A surface that places charged side chains beside hydrocarbon and exposed peptide backbone poses a mixed chemical problem: a partner must cover the nonpolar groups while replacing the hydrogen bonds that the polar groups make to water. The KH type-2 domain of small ribosomal subunit protein uS3 from Sulfurihydrogenibium sp. presents such a site, where helix meets strand. The binder is a nanobody, numbered sequentially rather than by an antibody scheme.

Target: IRKFIEERYKQAGISSVLIERLGDRMRVKIMAARPGIVIGAKGAEVEKLNEIIKKLTSTKEVIVNVDEVK

Starting nanobody: QVQLVESGGGLVQAGGSLRLSCAVSGRSISNYAVGWFRQAPGKEREFVAGINWTGDRTYVADSAKGRFTISRDNAKNSVYLQMDSLKPEDTALYYCAAVYQYSPRIDFDPDKMAYWGQGTQVTVSS

Co-folded model of the target and the binder:
């Protein structure tokens, strides 16, 4: 997952990808220099990423958070 | 593929109550913030109330504080707006809207919402 995100969003300047299990859920926290590239218009890209991660990991509930590196 | 359908609107006398429902199909709402907006004739669409993806934080516009309560039921994939102490000024077309919540902060700006329902009319007579 981490490599996939870093390759897909090279232009966003990914600083870190933290993956945590929260009970039956997975949280993926992405820190990026340009988070707008990961988020997309009206969240369309991060919504797509959520669905991709669900499929790749066979996880029913995935939480994707995106934040800016400062 | 995501569809939002509002229901529960109607005609009610001032001081009355209505409960609006927003049923979501095509995708689970468990990662989405959901808001209610309204638009009266000749006015711009305005925020009424919103609820974050977990339901532990709600947001109510000043005009509706103390009168309107928003809630969600993820098992039924639905969001509700309980409207009490209704006033003629509450007369409007009420829309639900949703956006993927990628951050603990949420901004219920109409321009930032990704999915919209068709609206349900609420009319409050004096």

The target's helices supply Ile39, Val46, Glu47 and Asn50, a loop carries Lys42, and a strand runs from Val62 to Asp67. All structures and binding changes here are computed, not measured. Each variant is made from the reference, the best design so far, and compared with it. Swaps are always in the nanobody.

The first variant changes arginine 27 to glutamate and tyrosine 115 to phenylalanine. Both original residues lie against target Glu47, the arginine forming a salt bridge and the tyrosine a hydrogen bond. The variant is predicted to behave as a severely compromised binder, and no reliable pose emerges. Charge repulsion and loss of the hydroxyl could each contribute, but their effects are not separated.

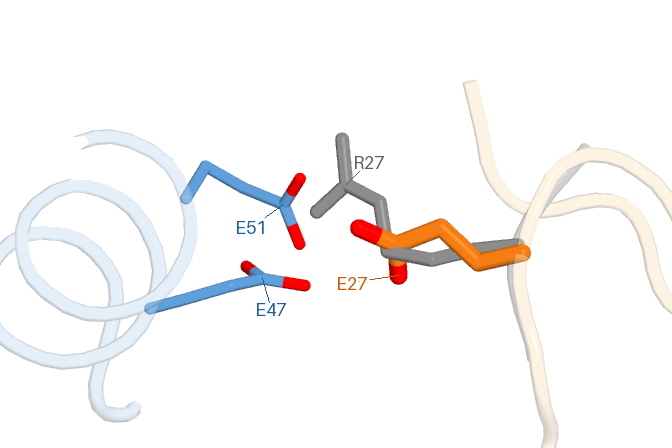
Arginine 27 (old side chain, gray) to glutamate (new, orange), overlaid on the reference pose, with target Glu47 and Glu51 in blue. Dashes in these pictures mark polar contacts in a single prediction; a bond that most other predictions lack is treated as absent in the text.

Tyrosine 32 to asparagine replaces another ring that rests on target Glu47 and hydrogen-bonds to it. This variant, set against the reference, is predicted to be a far weaker binder. Its placement is uncertain. Asparagine can donate a hydrogen bond, but probably lacks the reach and packing surface of tyrosine.

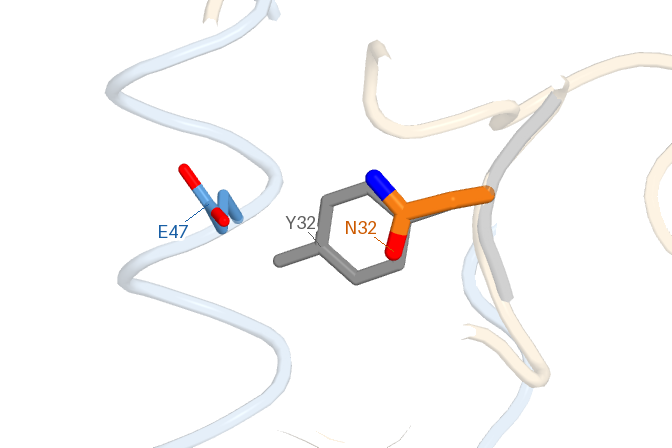
Tyrosine 32 to asparagine, overlaid on the reference pose, with target Glu47.

Serine 103 to leucine comes with methionine 113 to glutamate. The old residues graze target Asn65 and Lys42, respectively. The predicted effect on binding is a large impairment, with no dependable pose. Glutamate might seem a natural partner for the lysine, but such slight contacts do not explain the loss or identify the swap responsible.

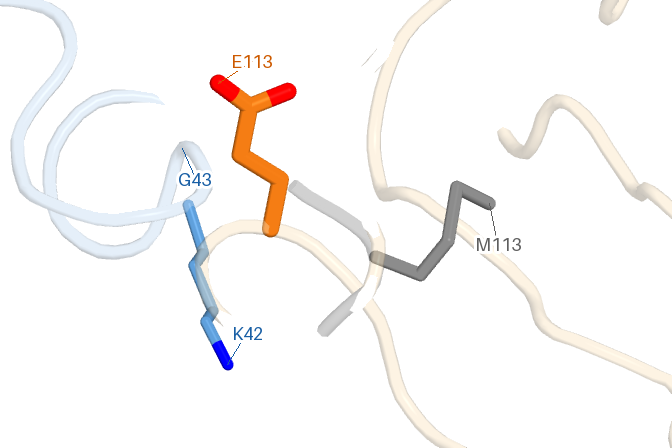
Methionine 113 to glutamate, overlaid on the reference pose, with target Lys42 and Gly43.

Asparagine 31 to tyrosine alters a residue that hydrogen-bonds to the backbone of target Val62. The variant behaves in the model as roughly equivalent to the reference, which stays. Tyr31 loses that bond and leans on target Asn50. Meanwhile, nanobody Arg27 gains a hydrogen bond to target Asn50 and a salt bridge to Glu51, but approaches the like charge of Lys54. Gains and losses plausibly cancel.

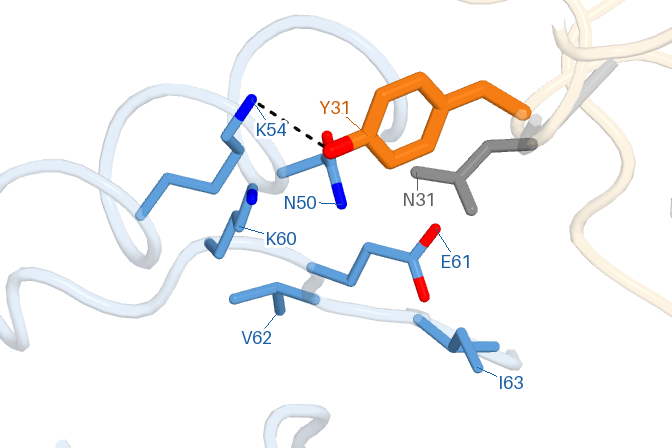
Asparagine 31 to tyrosine, with target residues including Asn50, Lys54 and Val62.

Arginine 105 to tyrosine changes a residue with no steady hold on the target. Set against the reference, this variant is expected to bind about equally, and it is not kept. The tyrosine finds no regular partner either, which may explain the indifference.

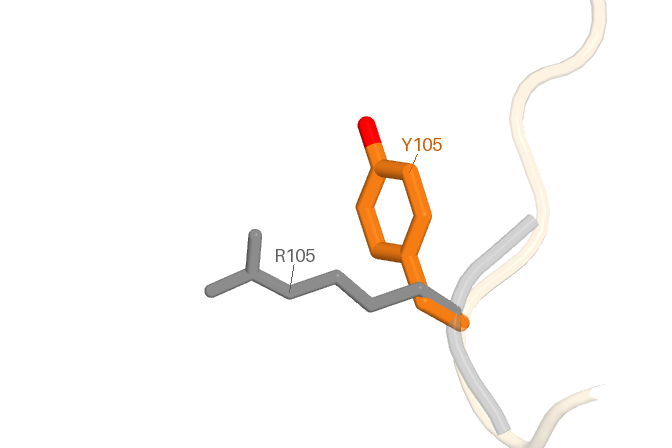
Arginine 105 to tyrosine, with no target residue close enough to draw.

Aspartate 111 to glutamate lengthens an acid that only brushes target Lys42. The prediction is a probable wash, leaving the reference unchanged. Glu111 remains just as marginal, so an extra methylene appears insufficient to establish a salt bridge.

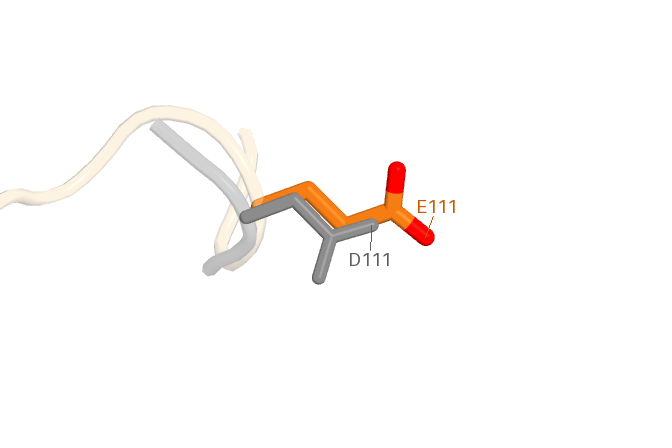
Aspartate 111 to glutamate, with no target residue in drawing range.

Asparagine 31 to tryptophan puts an indole in place of the amide bonded to the backbone of target Val62. The variant is modelled as a badly compromised binder, without a trustworthy pose. Since tyrosine is tolerated in the same background, losing the bond is unlikely to be the whole cause; the larger ring may be unable to find compensating contacts.

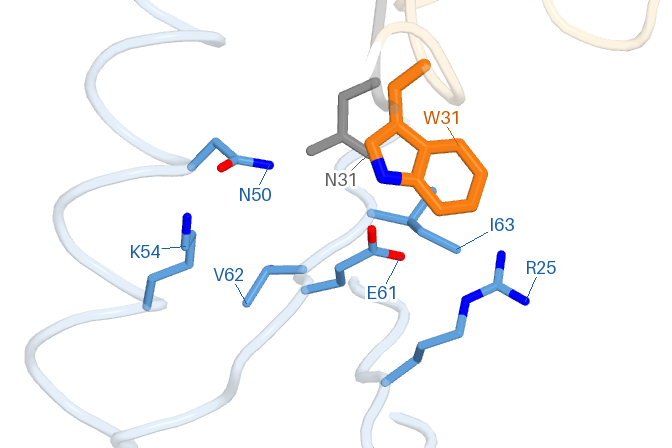
Asparagine 31 to tryptophan, with target residues including Asn50, Glu61, Val62 and Ile63.

Lysine 112 to aspartate is paired with tyrosine 115 to asparagine. The lysine scarcely meets target Lys42, whereas the tyrosine packs against and hydrogen-bonds to target Glu47. Compared with the reference, the variant is predicted to bind more weakly. Its geometry is unresolved. Losing the tyrosine's contacts is a reasonable explanation, although the charge reversal may also matter.

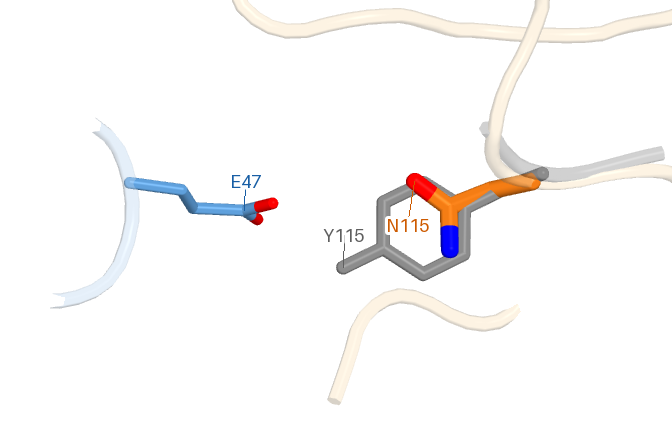
Tyrosine 115 to asparagine, with target Glu47.

Tyrosine 102 to leucine replaces a ring lying across target Ile39 and Val46, at a position whose backbone hydrogen-bonds to target Asn65 and Val66. The computed result is a large impairment, and the complex has no convincing arrangement. Hydrophobicity alone seems insufficient: a branched side chain probably covers this patch less well than a long, flat one.

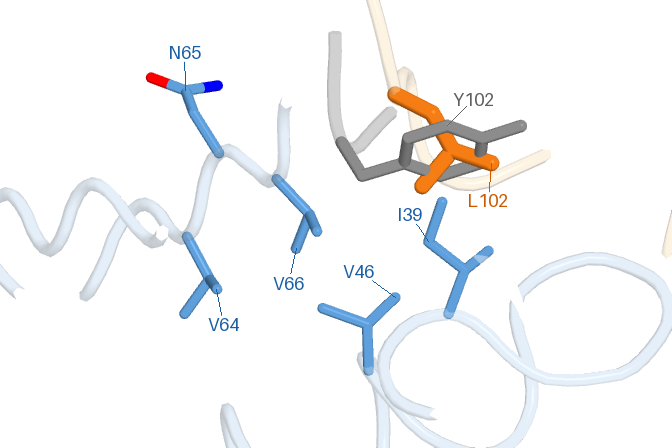
Tyrosine 102 to leucine, with target Ile39, Val46, Val64, Asn65 and Val66.

Serine 28 to phenylalanine accompanies serine 103 to tyrosine. Ser28 has no consistent partner, and Ser103 only skims target Asn65. The variant is predicted to behave as a compromised binder, and its contacts cannot be assigned reliably. Both this and the Leu103 variant enlarge the same serine, suggesting limited room there, but each carries another swap that could be responsible.

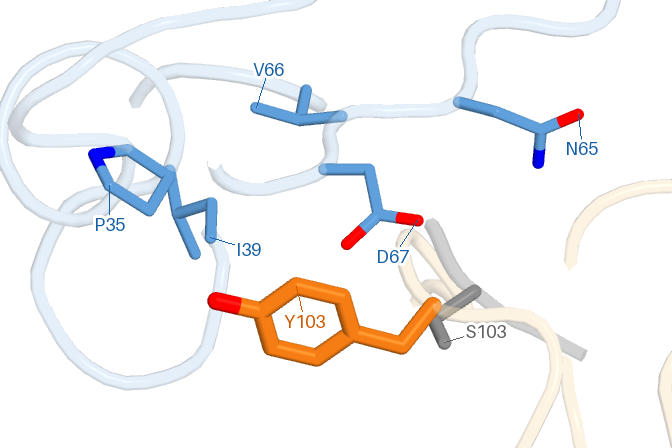
Serine 103 to tyrosine, with target Pro35, Ile39, Asn65, Val66 and Asp67.

Arginine 27 to lysine is combined with methionine 113 to phenylalanine. The arginine lies against target Glu47 in a salt bridge, while the methionine just reaches target Lys42. Set against the reference, this variant is a stronger predicted binder, and it becomes the new reference. Lys27 and Phe113 make only glancing contact with those same partners. The contacts neither explain the gain nor single out a swap, but the salt bridge appears dispensable in this combination.

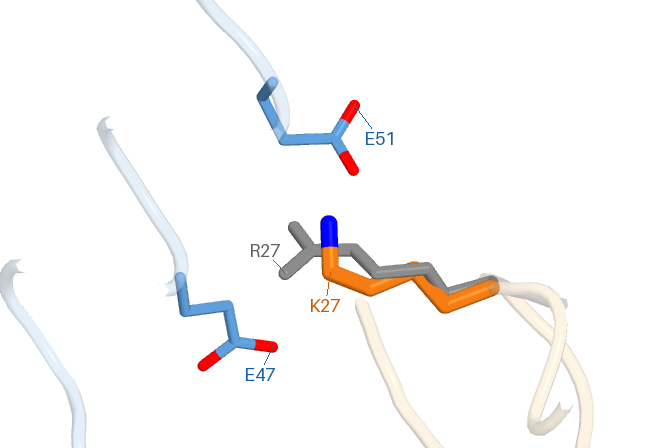
Arginine 27 to lysine, with target Glu47 and Glu51.

Proline 104 to aspartate changes a residue in CDR3, the third binding loop, that makes no sustained target contact. The prediction is an improvement, and the swap is carried forward. Asp104 has no regular target partner either. Altered loop flexibility or charge might help, but direct contacts offer no explanation.

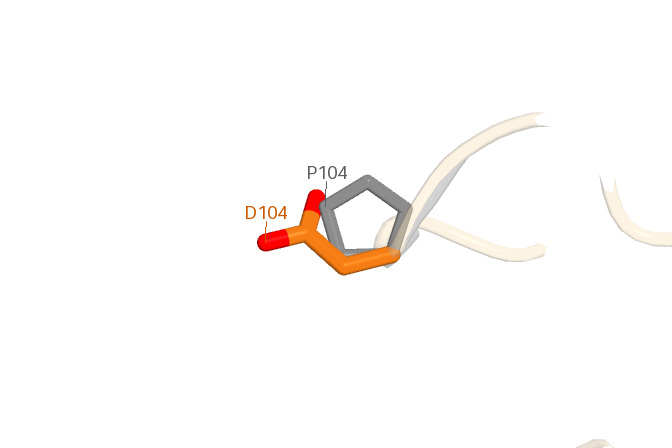
Proline 104 to aspartate, with no target residue near enough to show.

Asparagine 31 to tyrosine returns in the updated reference, where the asparagine still bonds to the backbone of target Val62. Here the variant behaves as a compromised binder in the model. Tyr31 now hydrogen-bonds to target Glu61 and rests against Glu61 and Ile63. These contacts apparently fail to repay the lost backbone bond, suggesting that the value of this swap depends on the surrounding sequence.

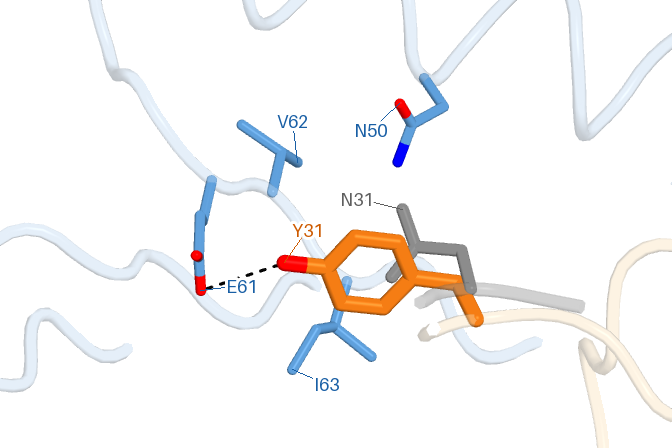
Asparagine 31 to tyrosine, with target Asn50, Glu61, Val62 and Ile63.

Tryptophan 53 to alanine trims a CDR2 side chain that sits against target Ile63. Relative to the reference, the variant is predicted to bind more strongly, and it takes over as reference. Ala53 makes no lasting target contact, so no new interaction of its own accounts for the gain. Removing the bulky ring may let neighboring loops settle more favorably.

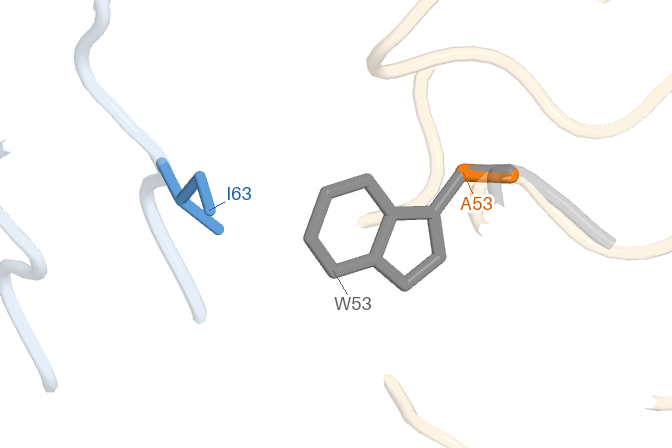
Tryptophan 53 to alanine, with target Ile63.

Tyrosine 102 to isoleucine replaces the residue that, in this reference, covers target Ile39 and Val46 and pairs backbone to backbone with Val66. The modelled effect is an impairment. Ile102 keeps the Ile39 contact and the Val66 bond, and its backbone gains a bond to target Asn65, but packing against Val46 disappears. As with leucine, incomplete coverage of the nonpolar patch is the likely cost.

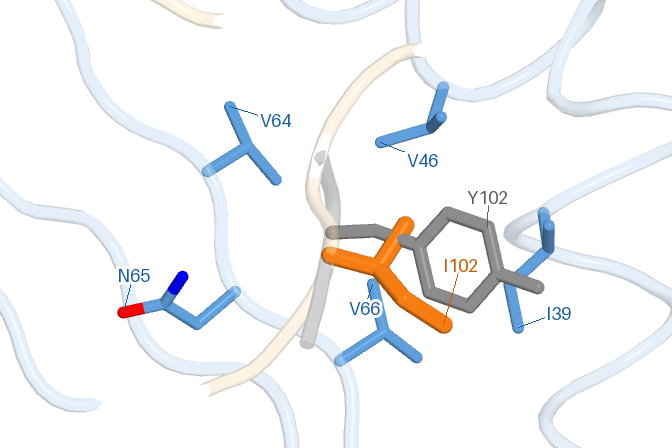
Tyrosine 102 to isoleucine, with target Ile39, Val46, Val64, Asn65 and Val66.

Tyrosine 100 to aspartate changes a residue nestled against target Val46, Glu47, Asn50 and Val64, with hydrogen bonds to Asn50 and the Val64 backbone. The variant is predicted to behave as a greatly compromised binder, with no well-defined pose. Aspartate is probably too short to bridge helix and strand, and it would bring negative charge close to target Glu47.

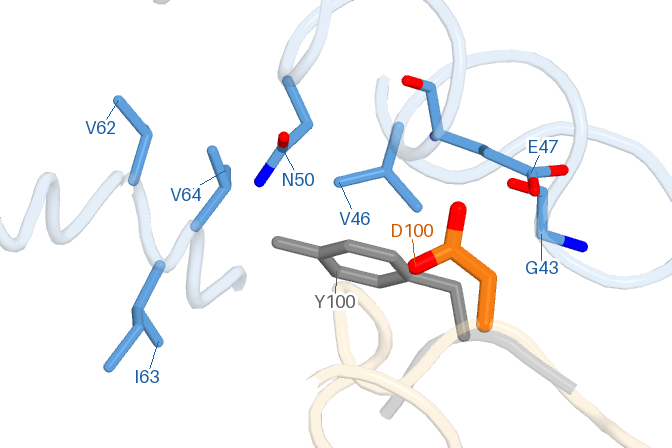
Tyrosine 100 to aspartate, overlaid on the reference pose, with target residues including Val46, Glu47, Asn50 and Val64.

The best design overall combines arginine 27 to lysine, tryptophan 53 to alanine, proline 104 to aspartate and methionine 113 to phenylalanine. It is predicted to bind far better than the starting nanobody, and its interface is modelled with confidence.

Final nanobody: QVQLVESGGGLVQAGGSLRLSCAVSGKSISNYAVGWFRQAPGKEREFVAGINATGDRTYVADSAKGRFTISRDNAKNSVYLQMDSLKPEDTALYYCAAVYQYSDRIDFDPDKFAYWGQGTQVTVSS

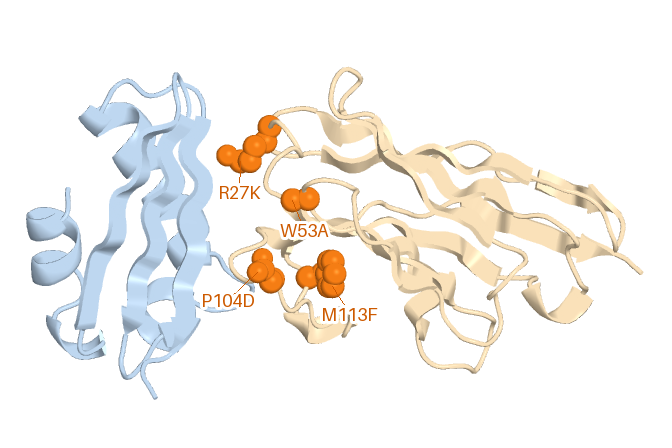
The final complex, with the target pale blue, the nanobody pale orange and the side chains that differ from the start as orange spheres.

The predictions favor a binder that meets this site with tyrosines, which combine a broad packing surface with a hydrogen-bonding tip. Nanobody Tyr100 spans helix and strand, bonding to target Asn50 and the Val64 backbone. Tyr102 covers target Ile39 and Val46 while its main chain pairs with Val66. Tyr32 and Tyr115 lie against target Glu47 and hydrogen-bond to it, although Tyr115 is never changed alone. A compact asparagine at nanobody position 31 suits the backbone of target Val62. Nanobody Arg105, initially unengaged, forms a salt bridge with target Asp67 in the final design, though its contribution there is untested.

Around this core, the predictions favor a small residue at nanobody position 53, aspartate at 104, and Lys27 together with Phe113, all for reasons the contacts leave open. They disfavor short polar replacements at 32 and 100, branched aliphatic ones at 102, and large rings at 31, especially tryptophan. Acids at 27, 112 or 113 and added bulk at 103 also merit caution, on the weaker evidence of paired swaps.